# Fitting a helical minibinder to a DUF7693 protein

The target is a DUF7693 domain-containing protein, possibly just one domain of it. Its site combines exposed hydrophobic side chains with many acidic ones, mostly on strands and loops.

Target sequence: MIEDGVNSLTAREVSQVLREAVFGRSHMRKTGPQRWDEMFVGLFVIDIEGWRITIFNDCDELDYCERCESPDGRVWCFDSGDRYGTDPIALLSTWEHGMLESLLRSL

Starting binder, 65 residues: QVELSEEDIEEIIRGFNIRVARRERRARRQGRIEGENGENYRFNPEEKIEELIYVIIRYIKRLQR

Computed backbone of the complex, before any changes:
């Protein structure tokens, strides 16, 4: 159970889960019926082998990670903060960011 | 030249409101981390105009895809 303001996952752990999908070592799927490119703006939920990750689509652009839940119940939330003030998407390289955006559009 | 329907205008307004709320929230979060008082931070009119222009530009690009 996560208490208010405390993350049991680090931004780096979430970023690595995303990178595993970017490099094709894990399978990403969308969890709802709406496609990324149909949304324009809003929260988009994906699944990467049991990791549930909520990502903000900002006017058709990949913006930031709102939330992540691991298969074992650990959570990272944007509002919980960490000492570095960054989210998992911000930890990706420019190339990884672009590749993730492409994957999201393909779902 | 692009003509916008009522539905387009509604989507632009929705996107604008969501985007402003999200960016204000991020600014407040950053203020908490740095120890600055940002809890009631709200965009001023100039900042809101900038966000609206951004949303319009992105929406128009979407229509031209």
């Amino acid at each position: 159970m996560i208490e208010d303001g405390v993350n049991s996952l680090t931004a780096r752990e979430v970023s690595q889960v995303l990178r595993e999908a970017v490099f094709g070592r894990s399978h990403m799927r969308k969890t709802g019926p709406q496609r990324w490119d149909e949304m324009f703006v809003g929260l988009f939920v994906i699944d990467i082998e049991g990791w549930r990750i909520t990502i903000f689509n900002d006017c058709d652009e990949l913006d930031y990670c709102e939330r992540c839940e691991s298969p074992d119940g650990r959570v990272w939330c944007f509002d919980s903060g960490d000492r570095y003030g960054t989210d998992p998407i911000a930890l990706l390289s420019t190339w990884e960011h672009g590749m993730l955006e492409s994957l999201l559009r393909s779902l | 030249q692009v003509e916008l329907s009522e539905e387009d205008i509604e989507e632009i307004i929705r996107g604008f409101n969501i985007r402003v709320a999200r960016r204000e929230r991020r600014a407040r979060r950053q203020g908490r981390i740095e120890g600055e008082n940002g809890e009631n931070y709200r965009f001023n009119p100039e900042e809101k105009i900038e966000e609206l222009i951004y949303v319009i530009i992105r929406y128009i690009k979407r229509l031209q895809r």

The binder's first helix crosses target V41, L43, F56, Y64 and F78, while its second lies against target F40, C59, D60 and E61. All structures and outcomes here are computed rather than measured, so real binding may differ. Each step makes replacements in the reference, the best binder so far.

## Across both binder helices

After E11A+R19H+R32I+R62E, does the binder hold the target more or less avidly?

Prediction: Much less avidly, it seems. The variant cannot be placed reliably. Binder R19 and R62 formed salt bridges with target D58 and D60, and a glutamate at 62 would probably be repelled by its acidic neighbours.

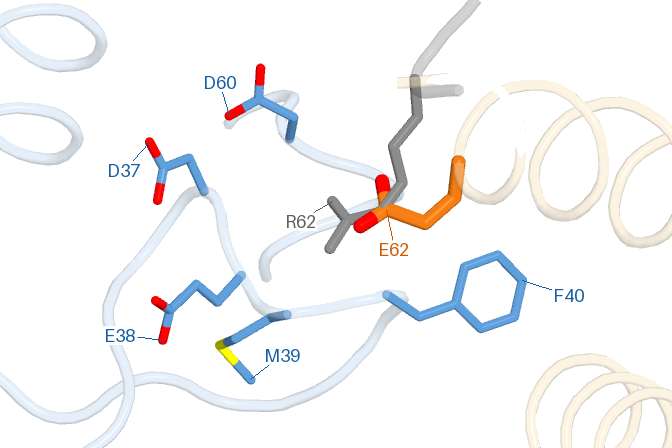
R62E near target D37, E38, F40 and D60, with the old side chain gray, the new one orange and target residues blue. Only one of the repeated predictions is pictured each time, with dashes for its possible hydrogen bonds; the description keeps to bonds found in a majority of the models.

R14M+R26F+R29L+R58W: keep or toss, binding-wise?

Prediction: Toss; modelled binding worsens sharply, and no dependable arrangement emerges. All four arginines made salt bridges or hydrogen bonds to the target, which largely hydrophobic side chains are ill suited to reproduce.

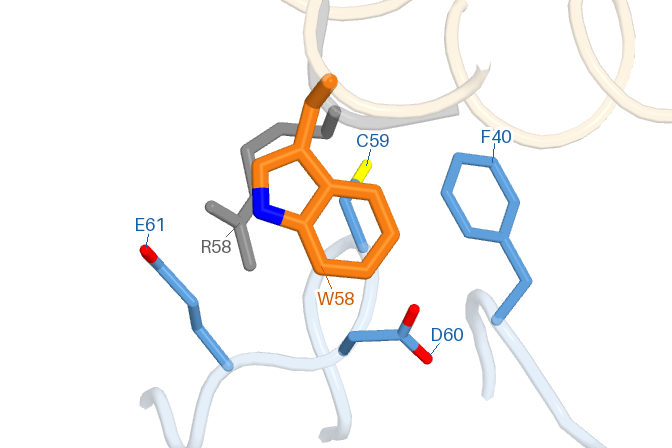
R58W near target F40, C59 and E61, with the variant laid onto the earlier pose.

Does G15A+R22H+R25L+R29K make the binder–target association less stable?

Prediction: No, it should become far more stable, and this design becomes the reference. Binder A15 adds a methyl group against target F40 and V41. Binder H22 retains the hydrogen bond to target Y64 and now also rests on its ring. Binder L25 trades polar contacts for packing against target F78 and D79, while binder K29 hydrogen-bonds to the target backbone at S80 and D82. Better packing may outweigh the lost salt bridges to target E66 and D79, though no single replacement can take the credit.

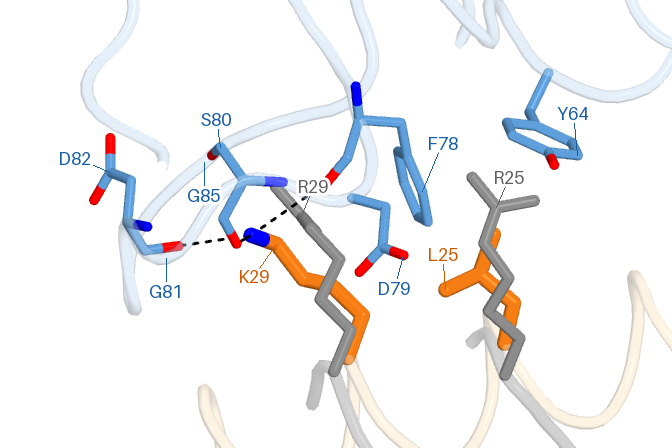
R29K and R25L beside target F78, D79, S80 and D82.

## The first helix and the target's aromatic patch

How would binding shift if the binder took on R19F+R23W+L25R?

Prediction: It would likely weaken greatly. Binder F19 cannot form the salt bridge to target D58, and binder W23 finds no lasting partner. Binder R25 regains its bridges to target E66 and D79 but leaves F78.

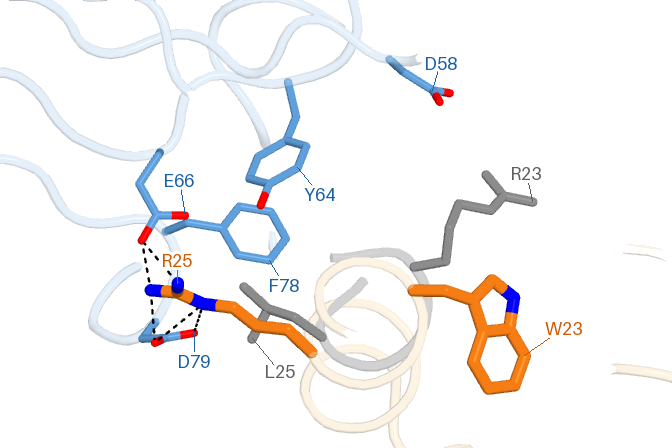
L25R and R23W with target D58, E66, F78 and D79.

After H22L+R32Q+R62L+R65K, is the target bound more or less avidly?

Prediction: Far less avidly, it appears. Hydrogen bonds to target Y64 and the backbone of D37, E38 and S80 disappear, as does binder R62's salt bridge. The binder shifts, and its K65 sits near the like-charged target R105.

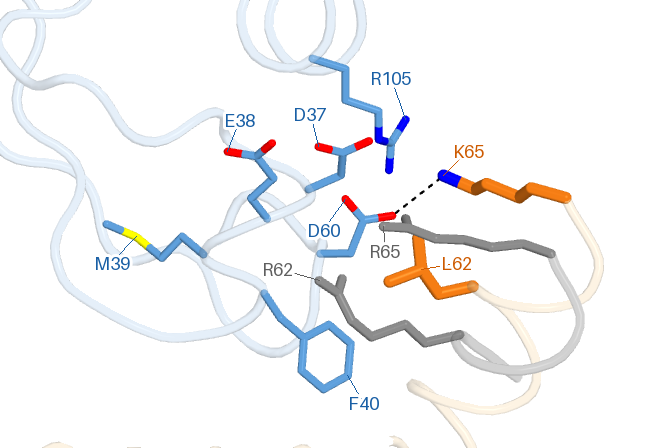
R62L and R65K near target D37, F40, D60 and R105.

I18M+R26F+I33Y+V55L: keep or toss?

Prediction: Toss; expected binding falls steeply. Binder M18 touches more of the target strand, but binder F26 gives up the salt bridge to target D63, and binder H22 switches its hydrogen bond from target Y64 to D63. The added hydrophobic contact apparently does not compensate.

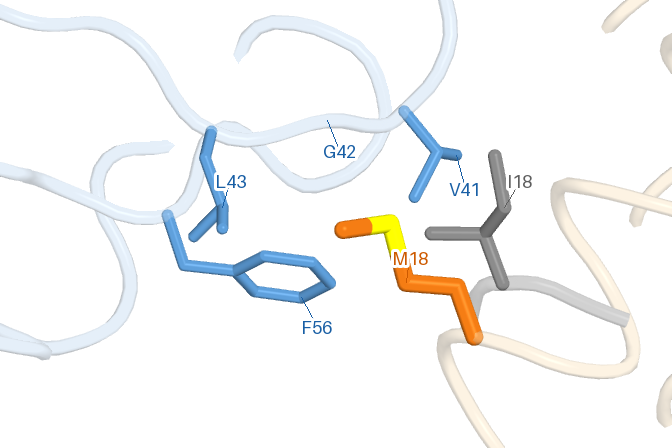
I18M against target V41, G42, L43 and F56.

Does K29N+I33T+R58K make the association less stable?

Prediction: Yes, modelled stability drops. The shorter binder N29 bonds to the target backbone at F78 instead of S80 and D82. Binder K58 preserves the salt bridge to target E61 but loses the backbone hydrogen bond at C59.

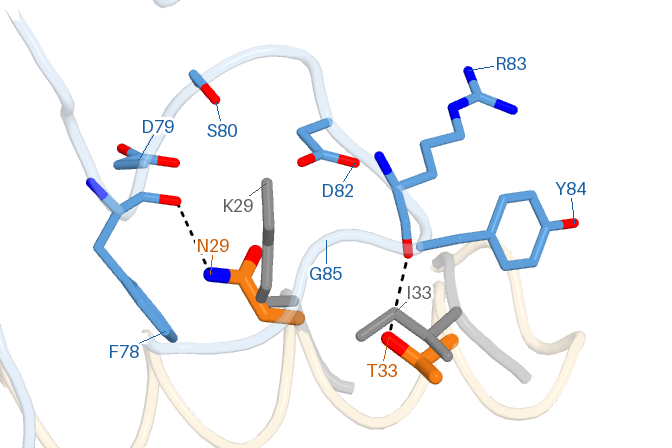
K29N and I33T near target F78, S80, D82 and R83.

How would binding shift with K29H+R32Q+R62N?

Prediction: It would probably weaken a great deal. All three positions lose hydrogen bonds to the target backbone. Neutral binder N62 still touches target F40 and D60 but cannot pair with the latter's charge.

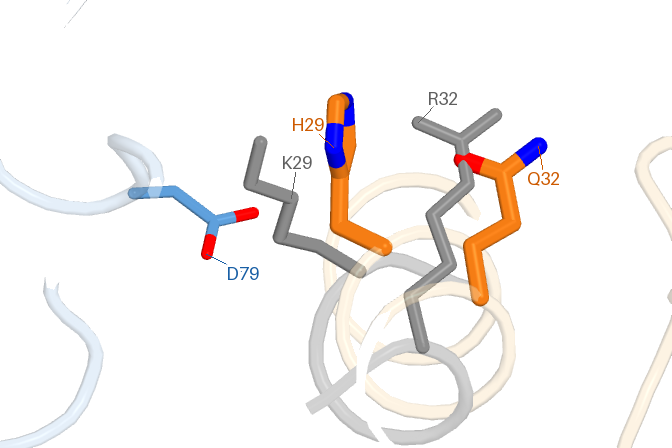
K29H and R32Q with target D79, the old binder laid onto the new pose.

After R19L+H22W+L25W, does the binder attach more or less avidly?

Prediction: Much less avidly, it seems, with no trustworthy placement. Leucine cannot maintain the salt bridge to target D58, and two tryptophans may crowd the surface where binder H22 and L25 fitted.

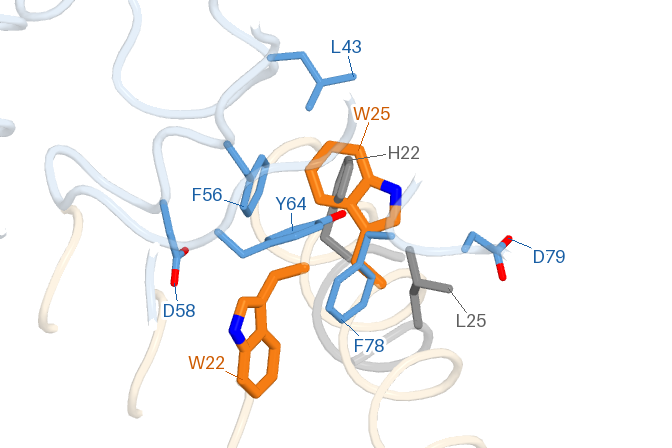
L25W and H22W near target F56, Y64 and F78, with the variant laid onto the earlier pose.

## The second helix and the acidic rim around target F40

R19Y+R26K+R58I: keep or toss, for binding?

Prediction: Toss; computed binding is far worse, and the binder's position becomes uncertain. These arginines paired with target D58, D63 and E61, and only the lysine replacement retains a positive charge.

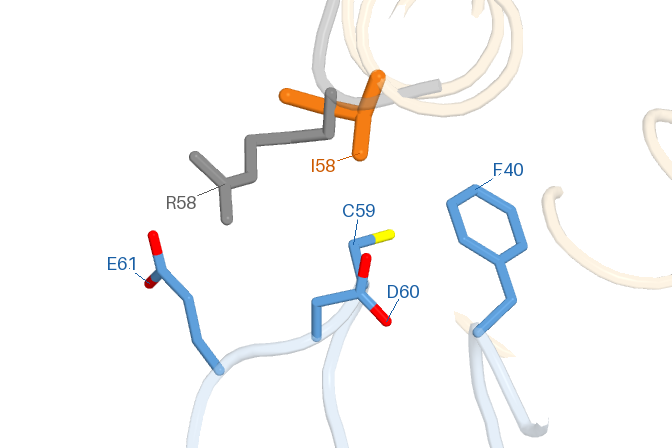
R58I beside target F40, C59 and E61.

Does S5T+K29R+N37D+R58K destabilize the complex?

Prediction: Yes, it likely becomes less stable. Binder R29 keeps the lysine's contacts and adds a hydrogen bond, but binder K58 again misses the backbone of target C59. Binder H22 and L25 each lose some aromatic packing. Binder positions 5 and 37 have no consistent target partner before or after.

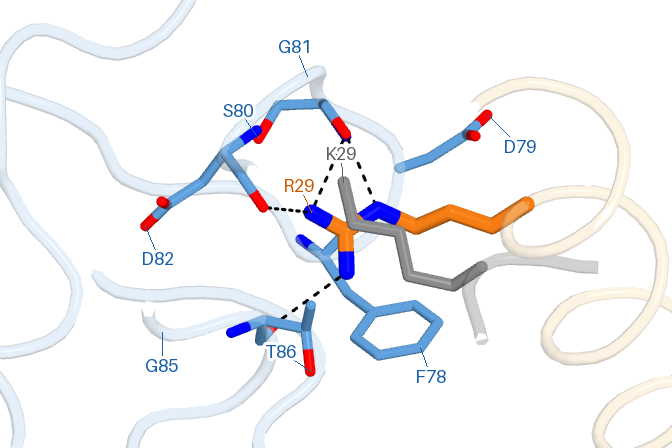
K29R beside target F78, S80 and D82.

How would binding shift if the binder took on R19Y+R32Q+R62Y?

Prediction: It would likely weaken sharply. The tyrosines lie against target D58 and D60 where arginines formed salt bridges, and binder Q32 lets go of target S80. Covering these acids seems a poor substitute for pairing with them.

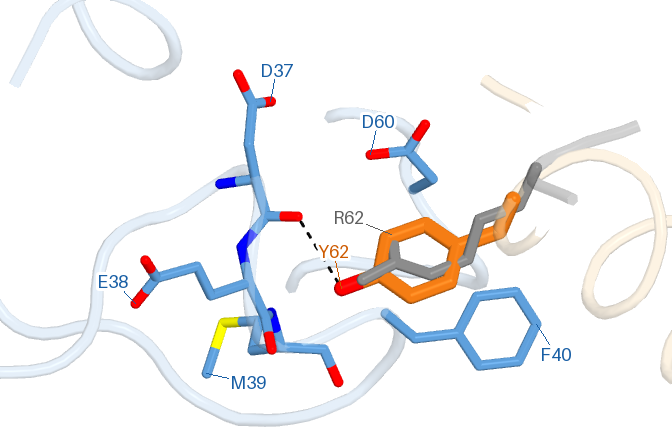
R62Y among target D37, F40 and D60.

After R32Y+R58W+R62F+R65Q, is binding more or less avid?

Prediction: Far less avid, apparently. Binder Y32 gains contacts with target R83 and Y84, but the other replacements remove salt bridges to target D60 and E61 along with backbone hydrogen bonds. Binder W58 and F62 still touch target F40, suggesting that packing alone is insufficient here.

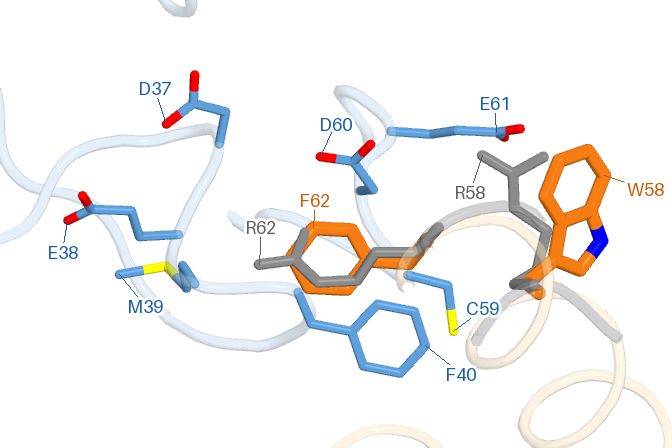
R62F and R58W around target F40, D60 and E61.

A15Y+Y54W+R62Y: keep or toss?

Prediction: Toss; expected binding deteriorates badly, leaving no convincing complex. Tyrosine may be too large for binder A15's place against target F40 and V41, and binder position 62 again loses its charge.

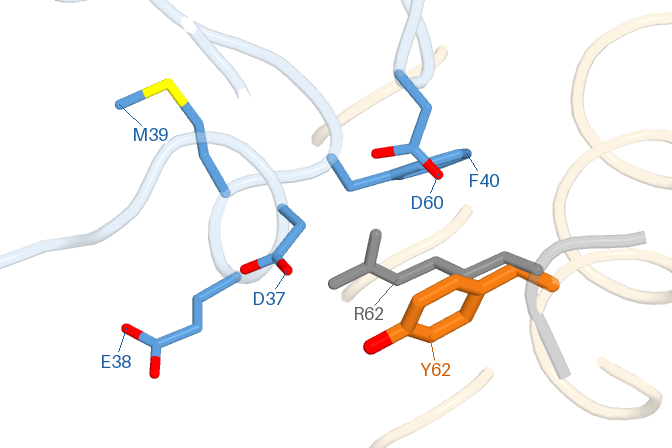
R62Y near target D37, F40 and D60, with the variant laid onto the earlier pose.

Does R19Y+R58E+R62M make the association less stable?

Prediction: Yes, probably far less stable, and the binder has no well-defined placement. Three arginines that formed salt bridges are gone, and binder E58 would face the like charge of target E61.

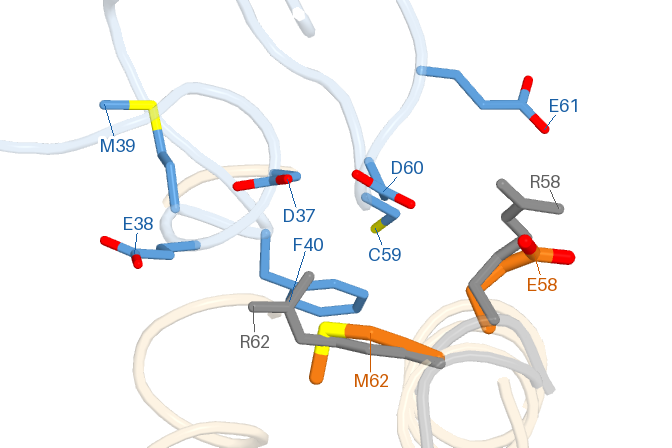
R58E and R62M near target F40, D60 and E61.

## The central strands and the flanking loops

How would binding shift with H22M+G35V+R65E?

Prediction: It would probably weaken greatly. Binder M22 still touches target F56 and Y64 but lacks histidine's hydrogen bond, and nearby binder L25 loses its packing. Binder E65 abandons target D37 and D60, plausibly through charge repulsion.

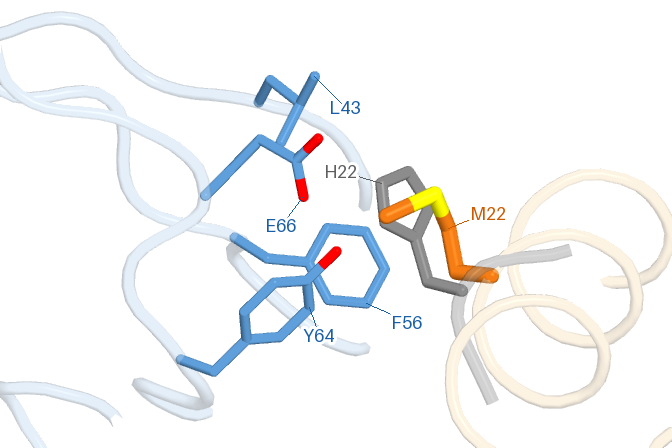
H22M against target L43, F56 and Y64.

After E11R+R58V+Y59R, does the binder grip more or less avidly?

Prediction: Much less avidly, it seems. Binder V58 retains only target F40, losing C59 and E61. Neither new arginine forms a salt bridge, so the placement of positive charge seems to matter more than its amount.

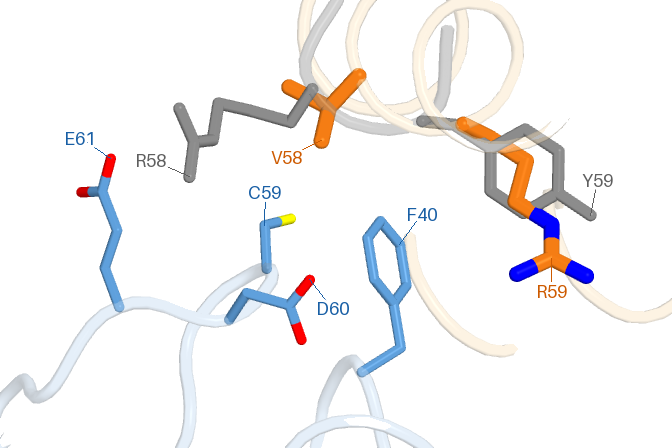
R58V and Y59R beside target F40, C59 and E61.

L25F+Y54K+R58F+R62M: keep or toss, binding-wise?

Prediction: Toss; modelled binding is far poorer. This step yields no reliable structure to inspect, but removing the arginines paired with target E61 and D60 is a plausible contributor.

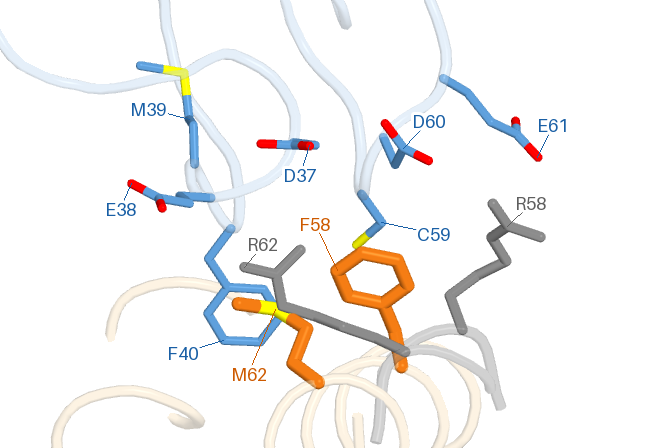
R58F and R62M near target F40, D60 and E61.

Does I18E+Q30E+G38P make the binder–target association less stable?

Prediction: No, it should become more stable, and this design becomes the reference. Binder E30 and P38 make new contacts with target F78 and R83, respectively, and proline may stiffen the binder's loop. Binder R14 and the backbone of binder K29 gain hydrogen bonds to the target backbone at V41 and G85. Binder E18 keeps target V41 but loses F56, so its own contacts do not explain the gain.

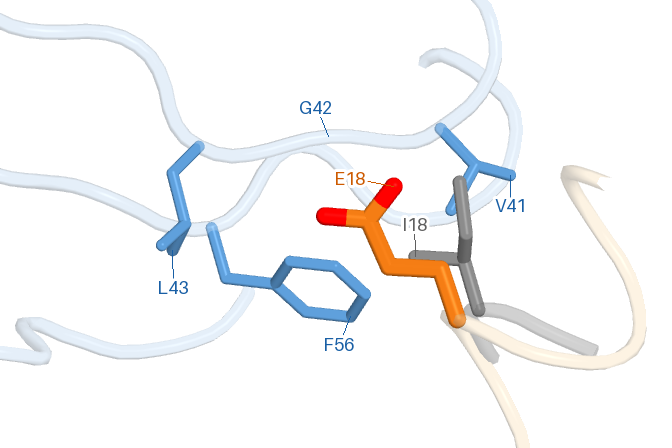
I18E beside target V41, L43 and F56.

## The whole interface

The best design carries G15A+R22H+R25L+R29K and I18E+Q30E+G38P. It is predicted to bind far better than the starting binder, with a confidently modelled interface.

Final sequence: QVELSEEDIEEIIRAFNERVAHRELRARKEGRIEGENPENYRFNPEEKIEELIYVIIRYIKRLQR

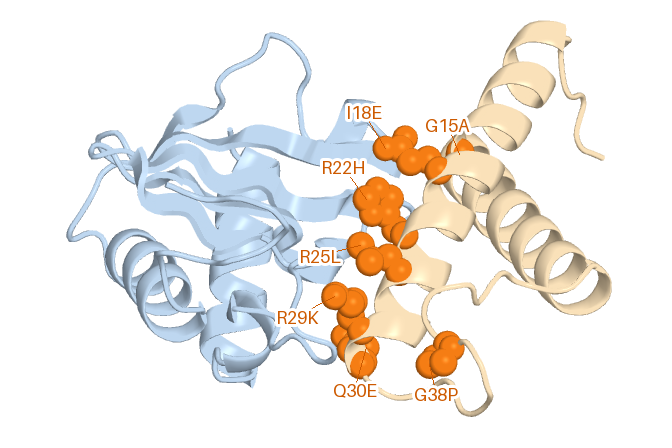
The final complex, with the target pale blue, the binder pale orange and side chains that differ from the start as orange spheres.

What does this target want from a binder? Replacements always come in groups here, so preferences at single positions are inferences.

The predictions favor arginines at binder positions 19, 26, 58 and 62, paired with target D58, D63, E61 and D60, respectively. The last two also hydrogen-bond to the target backbone and join binder V55 and Y59 around target F40.

Along the first helix, they favor moderate bulk: a small alanine at 15, a histidine at 22 that both packs and hydrogen-bonds with target Y64, a leucine at 25 against target F78, and a lysine at 29 that reaches the target's loop backbone. Binder E18, E30 and P38 are favored as a set.

They disfavor designs that exchange the salt-bridging arginines at 19, 26, 58 or 62 for neutral side chains, put acids at binder positions 58, 62 or 65, or bring large aromatic rings into positions 15, 22 or 25.